Student: The target is a DUF559 domain-containing protein: MPPHFEIYRRAAGMRRSLTPPEARLWACLKAGGLEGLKFRRQHPIGPYILDFYCPAARLAVEVDGAAHDDPEQIAHDERRTRWLATQSVEVLWVRATDVRDHLDGVLASILRHATGR

The starting antibody Fv is: VH: QVQLVQSGAEVKKPGASVKVSCKASGYISPRGYVHWVRQAPGQGLEWMGYINLESGMIKYNEKFKGKATMTSDTSASTAYMELSSLRSDDTAVYYCAREEYPFSNLMAYWGQGTTVTVSS VL: DIVMTQSPSTLSASVGDRVTITCKASQSISFLVAWYQQKPGKAPKLLISDAKTLQSGVPSRFSGSGSGTEFTLTISSLQPDDFATYFCQQEYSLPYTFGQGTKLEIK

Here is the predicted structure of the unmutated complex.
Amino acid sequence: MPPHFEIYRRAAGMRRSLTPPEARLWACLKAGGLEGLKFRRQHPIGPYILDFYCPAARLAVEVDGAAHDDPEQIAHDERRTRWLATQSVEVLWVRATDVRDHLDGVLASILRHATGR
Amino acid sequence: QVQLVQSGAEVKKPGASVKVSCKASGYISPRGYVHWVRQAPGQGLEWMGYINLESGMIKYNEKFKGKATMTSDTSASTAYMELSSLRSDDTAVYYCAREEYPFSNLMAYWGQGTTVTVSS
Amino acid sequence: DIVMTQSPSTLSASVGDRVTITCKASQSISFLVAWYQQKPGKAPKLLISDAKTLQSGVPSRFSGSGSGTEFTLTISSLQPDDFATYFCQQEYSLPYTFGQGTKLEIK
Repeated sequence: MPPHFEIYRRAAGMRRSLTPPEARLWACLKAGGLEGLKFRRQHPIGPYILDFYCPAARLAVEVDGAAHDDPEQIAHDERRTRWLATQSVEVLWVRATDVRDHLDGVLASILRHATGR
Repeated sequence: QVQLVQSGAEVKKPGASVKVSCKASGYISPRGYVHWVRQAPGQGLEWMGYINLESGMIKYNEKFKGKATMTSDTSASTAYMELSSLRSDDTAVYYCAREEYPFSNLMAYWGQGTTVTVSS
Repeated sequence: DIVMTQSPSTLSASVGDRVTITCKASQSISFLVAWYQQKPGKAPKLLISDAKTLQSGVPSRFSGSGSGTEFTLTISSLQPDDFATYFCQQEYSLPYTFGQGTKLEIK
């Protein structure tokens, strides 16, 4: 079974538990809660799964955990972002600690990057 | 921490082009955007656009499409802006500015500015 | 484009004064306003984001308020370092736009 089929099957058939910062952010984004923007969670696209995706804005929002020291993870994230750019999808990274401590600022940043209309 | 260092002042004749650089020094996240803002002598500030340093995706202020071309070199943590077909009213200070990763404000760090003078 | 109109254009004040600068947007921009300070020959400095969020290192005598179409920057007790030009900026819709500036001068 090809790896990309497994990724799609998992995304289509199962939802993973949100981390606490992801759940907090999703509570604000779901059902058009941020200025009517429609977000999807765990959205499959190509070989990747996006944490939160707004199709109308072509904007992915990714919750970034503790500071990344792992070169392999950094390189993977850079390849993913460049690939998404070829699909005209913008990636906005937000820190988990900022979702916890500065949620209004995170929402302002998301709204700011979703504009362009 | 983050410092944005821009290339030096330029004096140009009408019709020429100029390429301004903006290099981030110190530790910065490869994620985020570099904005370009201009300020004509004695005037206010005009937002020209931004470029995602990691992906190269760009959004231009429509006023500057065709005048400005933004590029980036992710490996050098450097953004560039080229101005083409210069006219005397392109005389201004050009700033780069960057969002502080992570979070809510767009232009927390500013370069020192690059003065471009177009003399006829 | 969203037009940001500042008032007054020039303000004369003395050290210790309370100063208020107003910015009006041509349409509702929620709370997506930033305030900058600029001194001659220097780059702008971000003071306040998202209408009221004070930036790190900015003295607490600066405060911001407002939502929708009207926003204010207040300096509660003016200090010598505060004489500068101030700009508001909307961050709601592209292109991002600045107010024309308010020059704060010593009386």

Tutor: Every structure and effect on binding here is computed, not measured.

Student: Numbering each chain sequentially, the first round makes VH E54L, VH E99N and VL Y92H. VH E54 rests against target T81, VH E99 has no stable contact, and VL Y92 grazes target E35, L111 and T115. Is affinity likely to rise or fall?

Tutor: Likely neither, so the parent sequence stays. VH L54 reaches target E78, T81 and W93, and VL H92 makes a backbone hydrogen bond with target T115. These added contacts bring no net predicted gain.

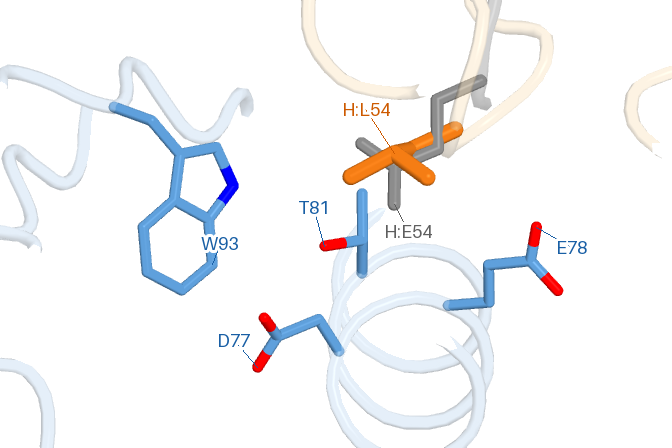
VH E54L near target E78, T81 and W93, with the old side chain gray, the new one orange and target residues blue. Throughout, dashed lines are the polar contacts of just the one model drawn; the text goes by what most predictions agree on, which may be fewer bonds.

Student: Next come VH Y33R, E54Y and S55N. VH Y33 hydrogen-bonds to target E90 and touches H113, VH E54 meets target T81, and VH S55 brushes target T81 and A85. Would dropping this variant mean missing a better binder?

Tutor: Yes, it is predicted to bind far better, and becomes the parent sequence. VH R33 forms a salt bridge with target E90, VH Y54 lies against target E78, T81 and W93, and VH N55 meets target A85. Charge pairing and broader aromatic packing plausibly help, though this round cannot separate them.

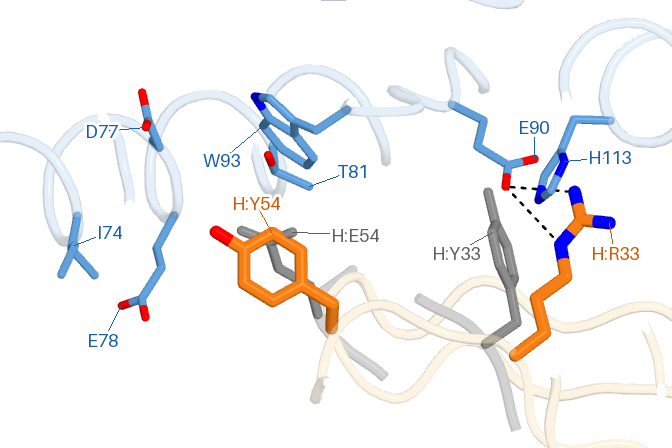
VH E54Y and Y33R with target E78, T81, E90, W93 and H113.

Student: VH R33 now pairs with target E90, VH F103 touches target D98, and VL Y92 has a backbone hydrogen bond with target T115. True or false: VH R33K, VH F103I and VL Y92V together strengthen binding.

Tutor: False; predicted binding weakens. The lysine keeps the salt bridge, the valine keeps the backbone bond, and the isoleucine touches target D98, H102, G105 and V106. The contacts don't explain the loss.

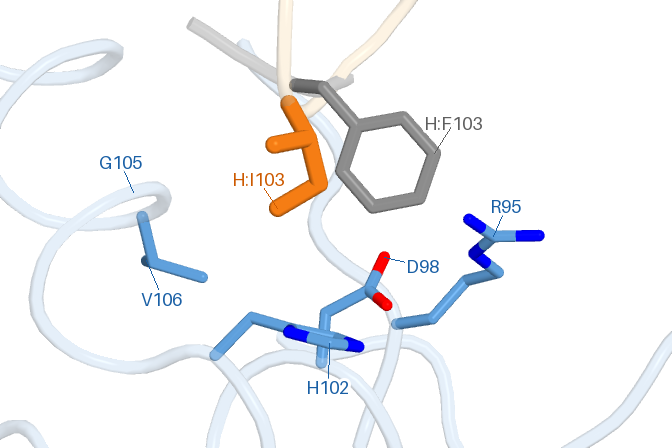
VH F103I beside target D98, H102, G105 and V106.

Student: VH K59 has no lasting target contact. Is VH K59E predicted to improve on the parent sequence?

Tutor: No, it is a step backward. The glutamate forms a salt bridge with target R117, but the antibody sits differently, which may cost more than the pairing returns.

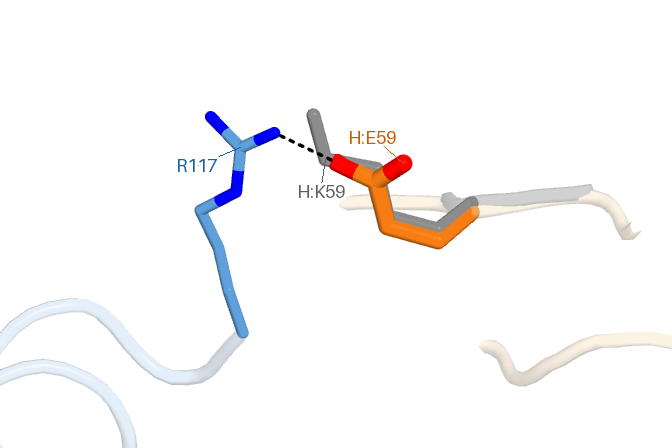
VH K59E near target R117, with the old binder laid onto the new pose.

Student: VH S104 touches target G105 and has a backbone hydrogen bond with target R112. VL E91 forms a salt bridge with that arginine, while VL S93 has no stable contact. Is combining VH S104L, VL E91Q and VL S93R favourable or unfavourable?

Tutor: Favourable in the prediction, so all three enter the parent sequence. The leucine keeps the backbone bond, and the glutamine stays against target R112 without the salt bridge. VL R93 sits near the like charge of target R117. Elsewhere, VH R31 gains a salt bridge to target D77, and VL Y92 and Y96 engage target G116, so a better overall fit may outweigh the electrostatic costs.

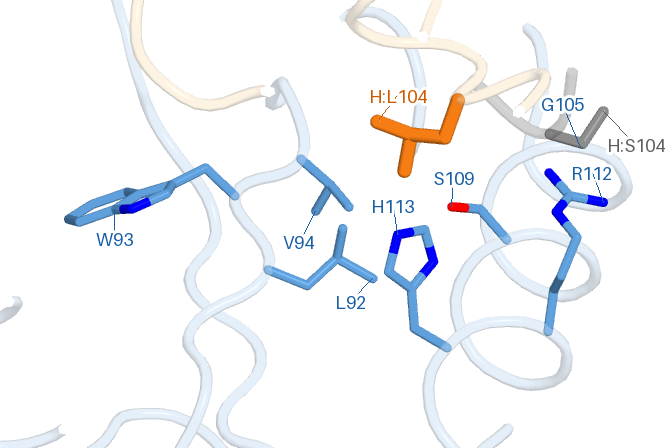
VH S104L among target G105, S109, R112 and H113.

Student: VH R33Y restores tyrosine where arginine pairs with target E90 and touches H113. Is it likely to gain or lose affinity?

Tutor: Likely to lose a great deal. Tyrosine touches both residues and hydrogen-bonds to target E90, but cannot form a salt bridge. This lone substitution suggests that the positive charge matters.

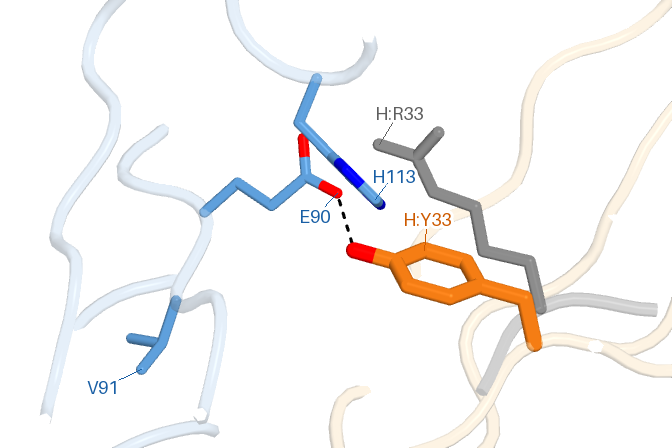
VH R33Y beside target E90 and H113.

Student: VH R31 forms salt bridges with target D64 and D77 and leans on target W93. Would skipping VH R31W mean missing a better binder?

Tutor: No, predicted binding declines. Tryptophan still meets target W93 but loses the salt bridges, and the backbone bond between VL Y92 and target G116 also goes. This acidic patch appears to want a cation more than a large ring.

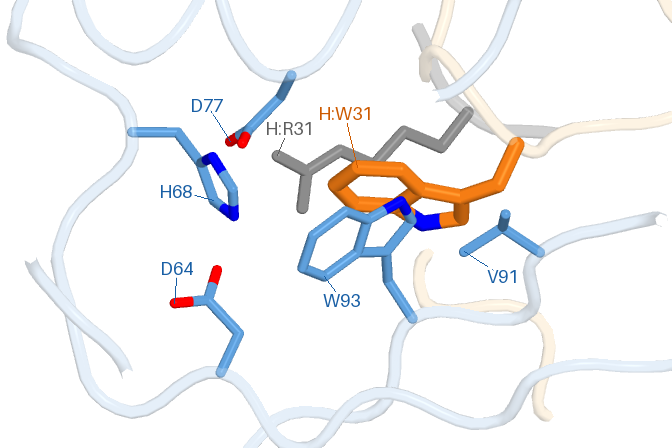
VH R31W with target D64, D77 and W93.

Student: VL Q91 lies against target R112. True or false: VL Q91Y strengthens binding.

Tutor: False; modelled binding gets far weaker. Tyrosine also lies against target R112, so the contacts leave the drop unexplained. The ring may be too bulky here.

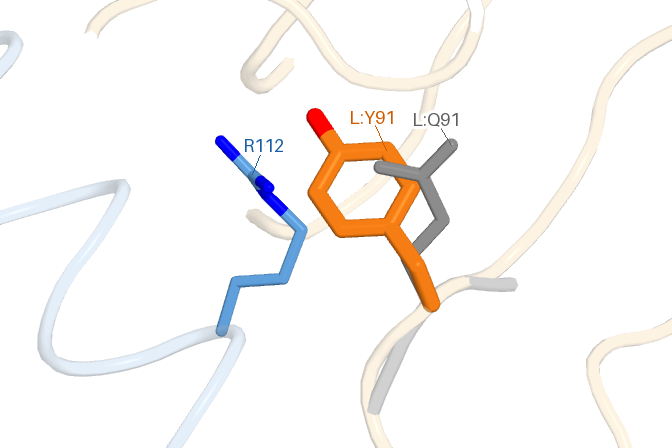
VL Q91Y next to target R112.

Student: VH L104 has its backbone bond with target R112, VL V33 has no stable contact, and VL Y96 touches target G116. Is the variant with VH L104A, VL V33L and VL Y96R predicted to be an improvement?

Tutor: No, a step backward. Alanine retains the backbone bond, VL L33 stays unengaged, and VL R96 hydrogen-bonds to the backbone of target R112. Target G116 loses both the tyrosine's packing and its bond with VL Y92, which may contribute, as may the smaller side chain at VH 104.

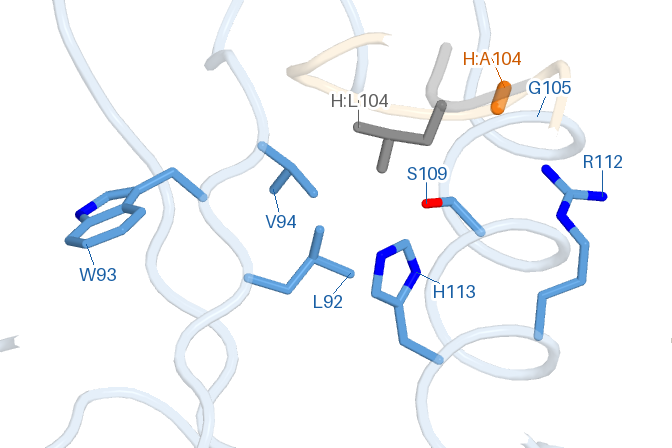
VH L104A among target G105, S109, R112 and H113.

Student: VH R33L replaces the arginine that meets target E90 and H113. Is that favourable or unfavourable?

Tutor: Unfavourable, by prediction. Leucine holds no steady contact with the target and offers a carboxylate nothing to pair with. Like tyrosine, it points to the value of charge here, although the lysine combination shows that keeping the charge is no guarantee.

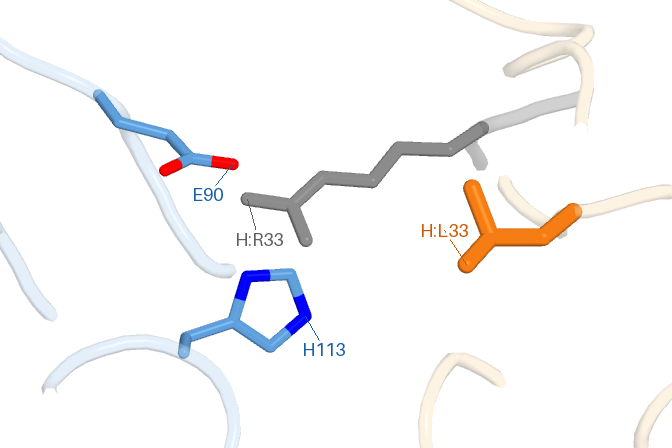
VH R33L near target E90 and H113.

Student: VH Y50 grazes target E90, VL S30 hydrogen-bonds to target E35, and VL Y92 has backbone bonds with target T115 and G116. Are VH Y50N, VL S30R and VL Y92K together likely to gain or lose affinity?

Tutor: Likely to lose it heavily. No reliable binding arrangement emerges, so new contacts cannot be described and no single substitution can be blamed.

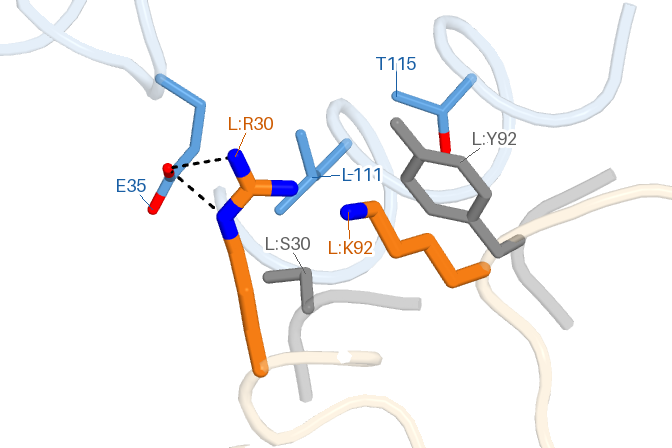
VL Y92K and S30R with target E35, L111 and T115.

Student: VH L106 rests on target R112, while VL Y92 and L94 cover target T115 through R117. If I pass over VH L106R with VL Y92W and L94V, do I miss a better binder?

Tutor: No, predicted binding falls sharply. The new arginine only brushes target R112, and the valine keeps target G116 but loses R117, though the tryptophan contacts target L111 and T115. Lost packing and repulsion between the arginines are plausible causes.

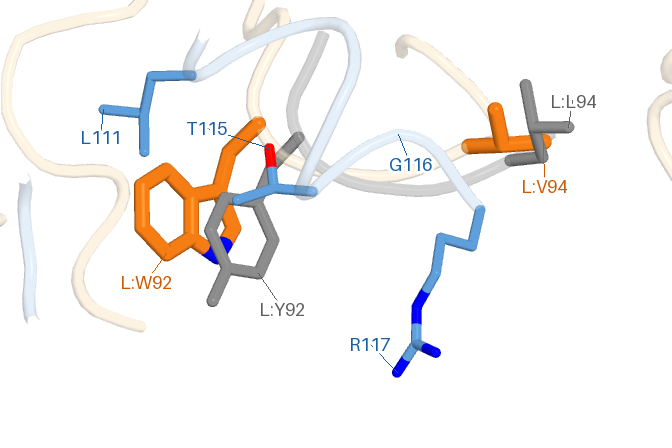
VL Y92W and L94V along target L111, T115, G116 and R117.

Student: VH N105 makes only glancing contact with target R112. True or false: VH N105Y strengthens binding.

Tutor: True, predicted binding improves, and this becomes the parent sequence. The tyrosine also just skims target R112, while VH M57 regains contact with target S88. The local contacts don't explain the gain; an effect on loop shape is possible.

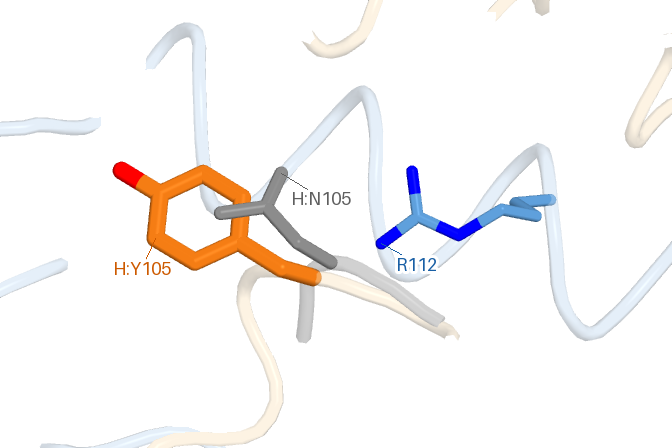
VH N105Y near target R112.

Student: VH K59 still lacks a steady contact. Is VH K59E predicted to improve this newer parent sequence?

Tutor: No, again a step backward. The glutamate scarcely reaches target G116 and R117. VH R31 loses its salt bridge to target D64 and VH M57 loses target S88, suggesting an indirect cost.

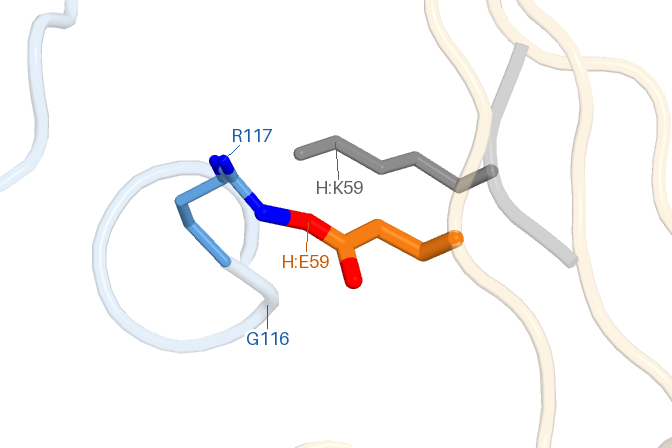
VH K59E near target G116 and R117.

Student: VH I58L, K59E and E100Q all replace residues without stable target contacts. Is the combination favourable or unfavourable?

Tutor: It is computed to be unfavourable. None of the new residues engages the target, but the antibody shifts. VH Y54 loses its hydrogen bond to the backbone of target E78 and its contact with T81, and VH N55 leaves target A85. VH K59E is a suspect, given its results alone.

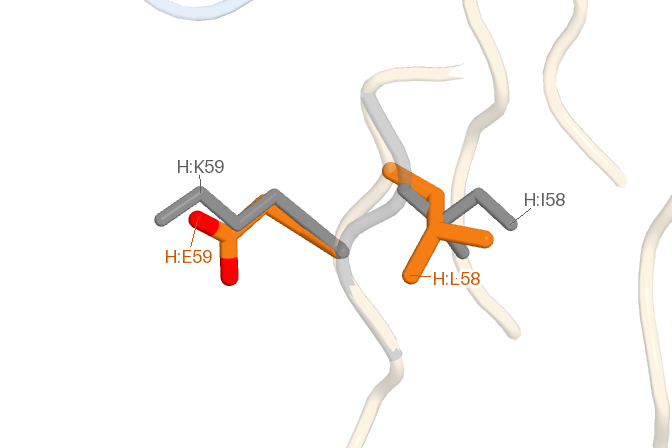
VH K59E and I58L, with the old binder laid onto the new pose.

Student: VH V34 has no lasting target contact either. Is VH V34T likely to gain or lose affinity?

Tutor: Likely neither, and the parent sequence stays. Threonine is similar in size and also stays off the target, which may be why it is tolerated.

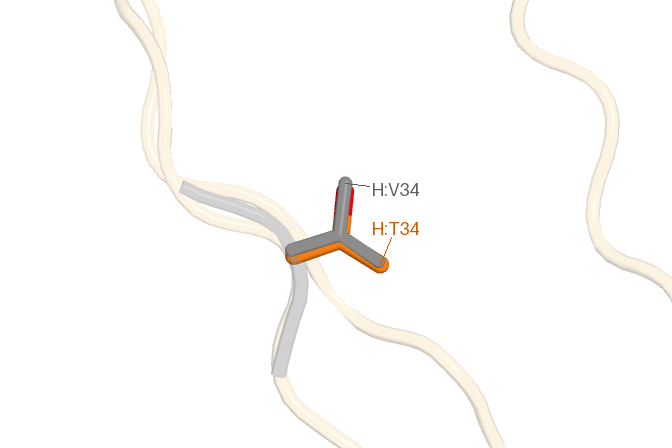
Close-up of VH V34T.

Student: Which design comes out best overall?

Tutor: The one carrying VH Y33R, E54Y, S55N, S104L and N105Y with VL E91Q and S93R, predicted to bind far better than the start: VH: QVQLVQSGAEVKKPGASVKVSCKASGYISPRGRVHWVRQAPGQGLEWMGYINLYNGMIKYNEKFKGKATMTSDTSASTAYMELSSLRSDDTAVYYCAREEYPFLYLMAYWGQGTTVTVSS VL: DIVMTQSPSTLSASVGDRVTITCKASQSISFLVAWYQQKPGKAPKLLISDAKTLQSGVPSRFSGSGSGTEFTLTISSLQPDDFATYFCQQQYRLPYTFGQGTKLEIK

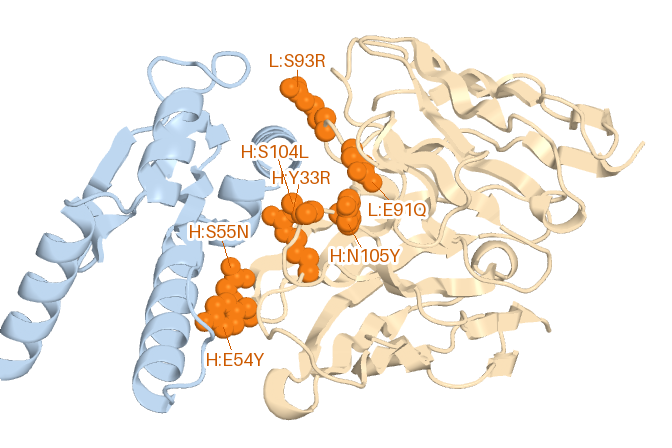
The final complex, with the target pale blue, the binder pale orange and side chains that differ from the start as orange spheres.

Student: What does this target want from a binder?

Tutor: The predictions favour arginines facing its acidic residues: VH R31 at target D64 and D77, and VH R33 at target E90. VH Y54, N55 and M57 supply aromatic, polar and flexible packing along target E78, T81 and A85. Around target R112, the favoured design has hydrophobic VH L106 and VL L32, acidic VL D50, modest-sized VL Q91 and a backbone bond involving VH L104. VL Y92, L94 and Y96 cover target T115 through R117, and tyrosine at VH 105 helps for unclear reasons.

The predictions argue against neutral replacements at VH 31 or 33, tyrosine at VL 91 and glutamate at VH 59. Arginine at VH 106 also looks risky, though it appears only alongside other substitutions.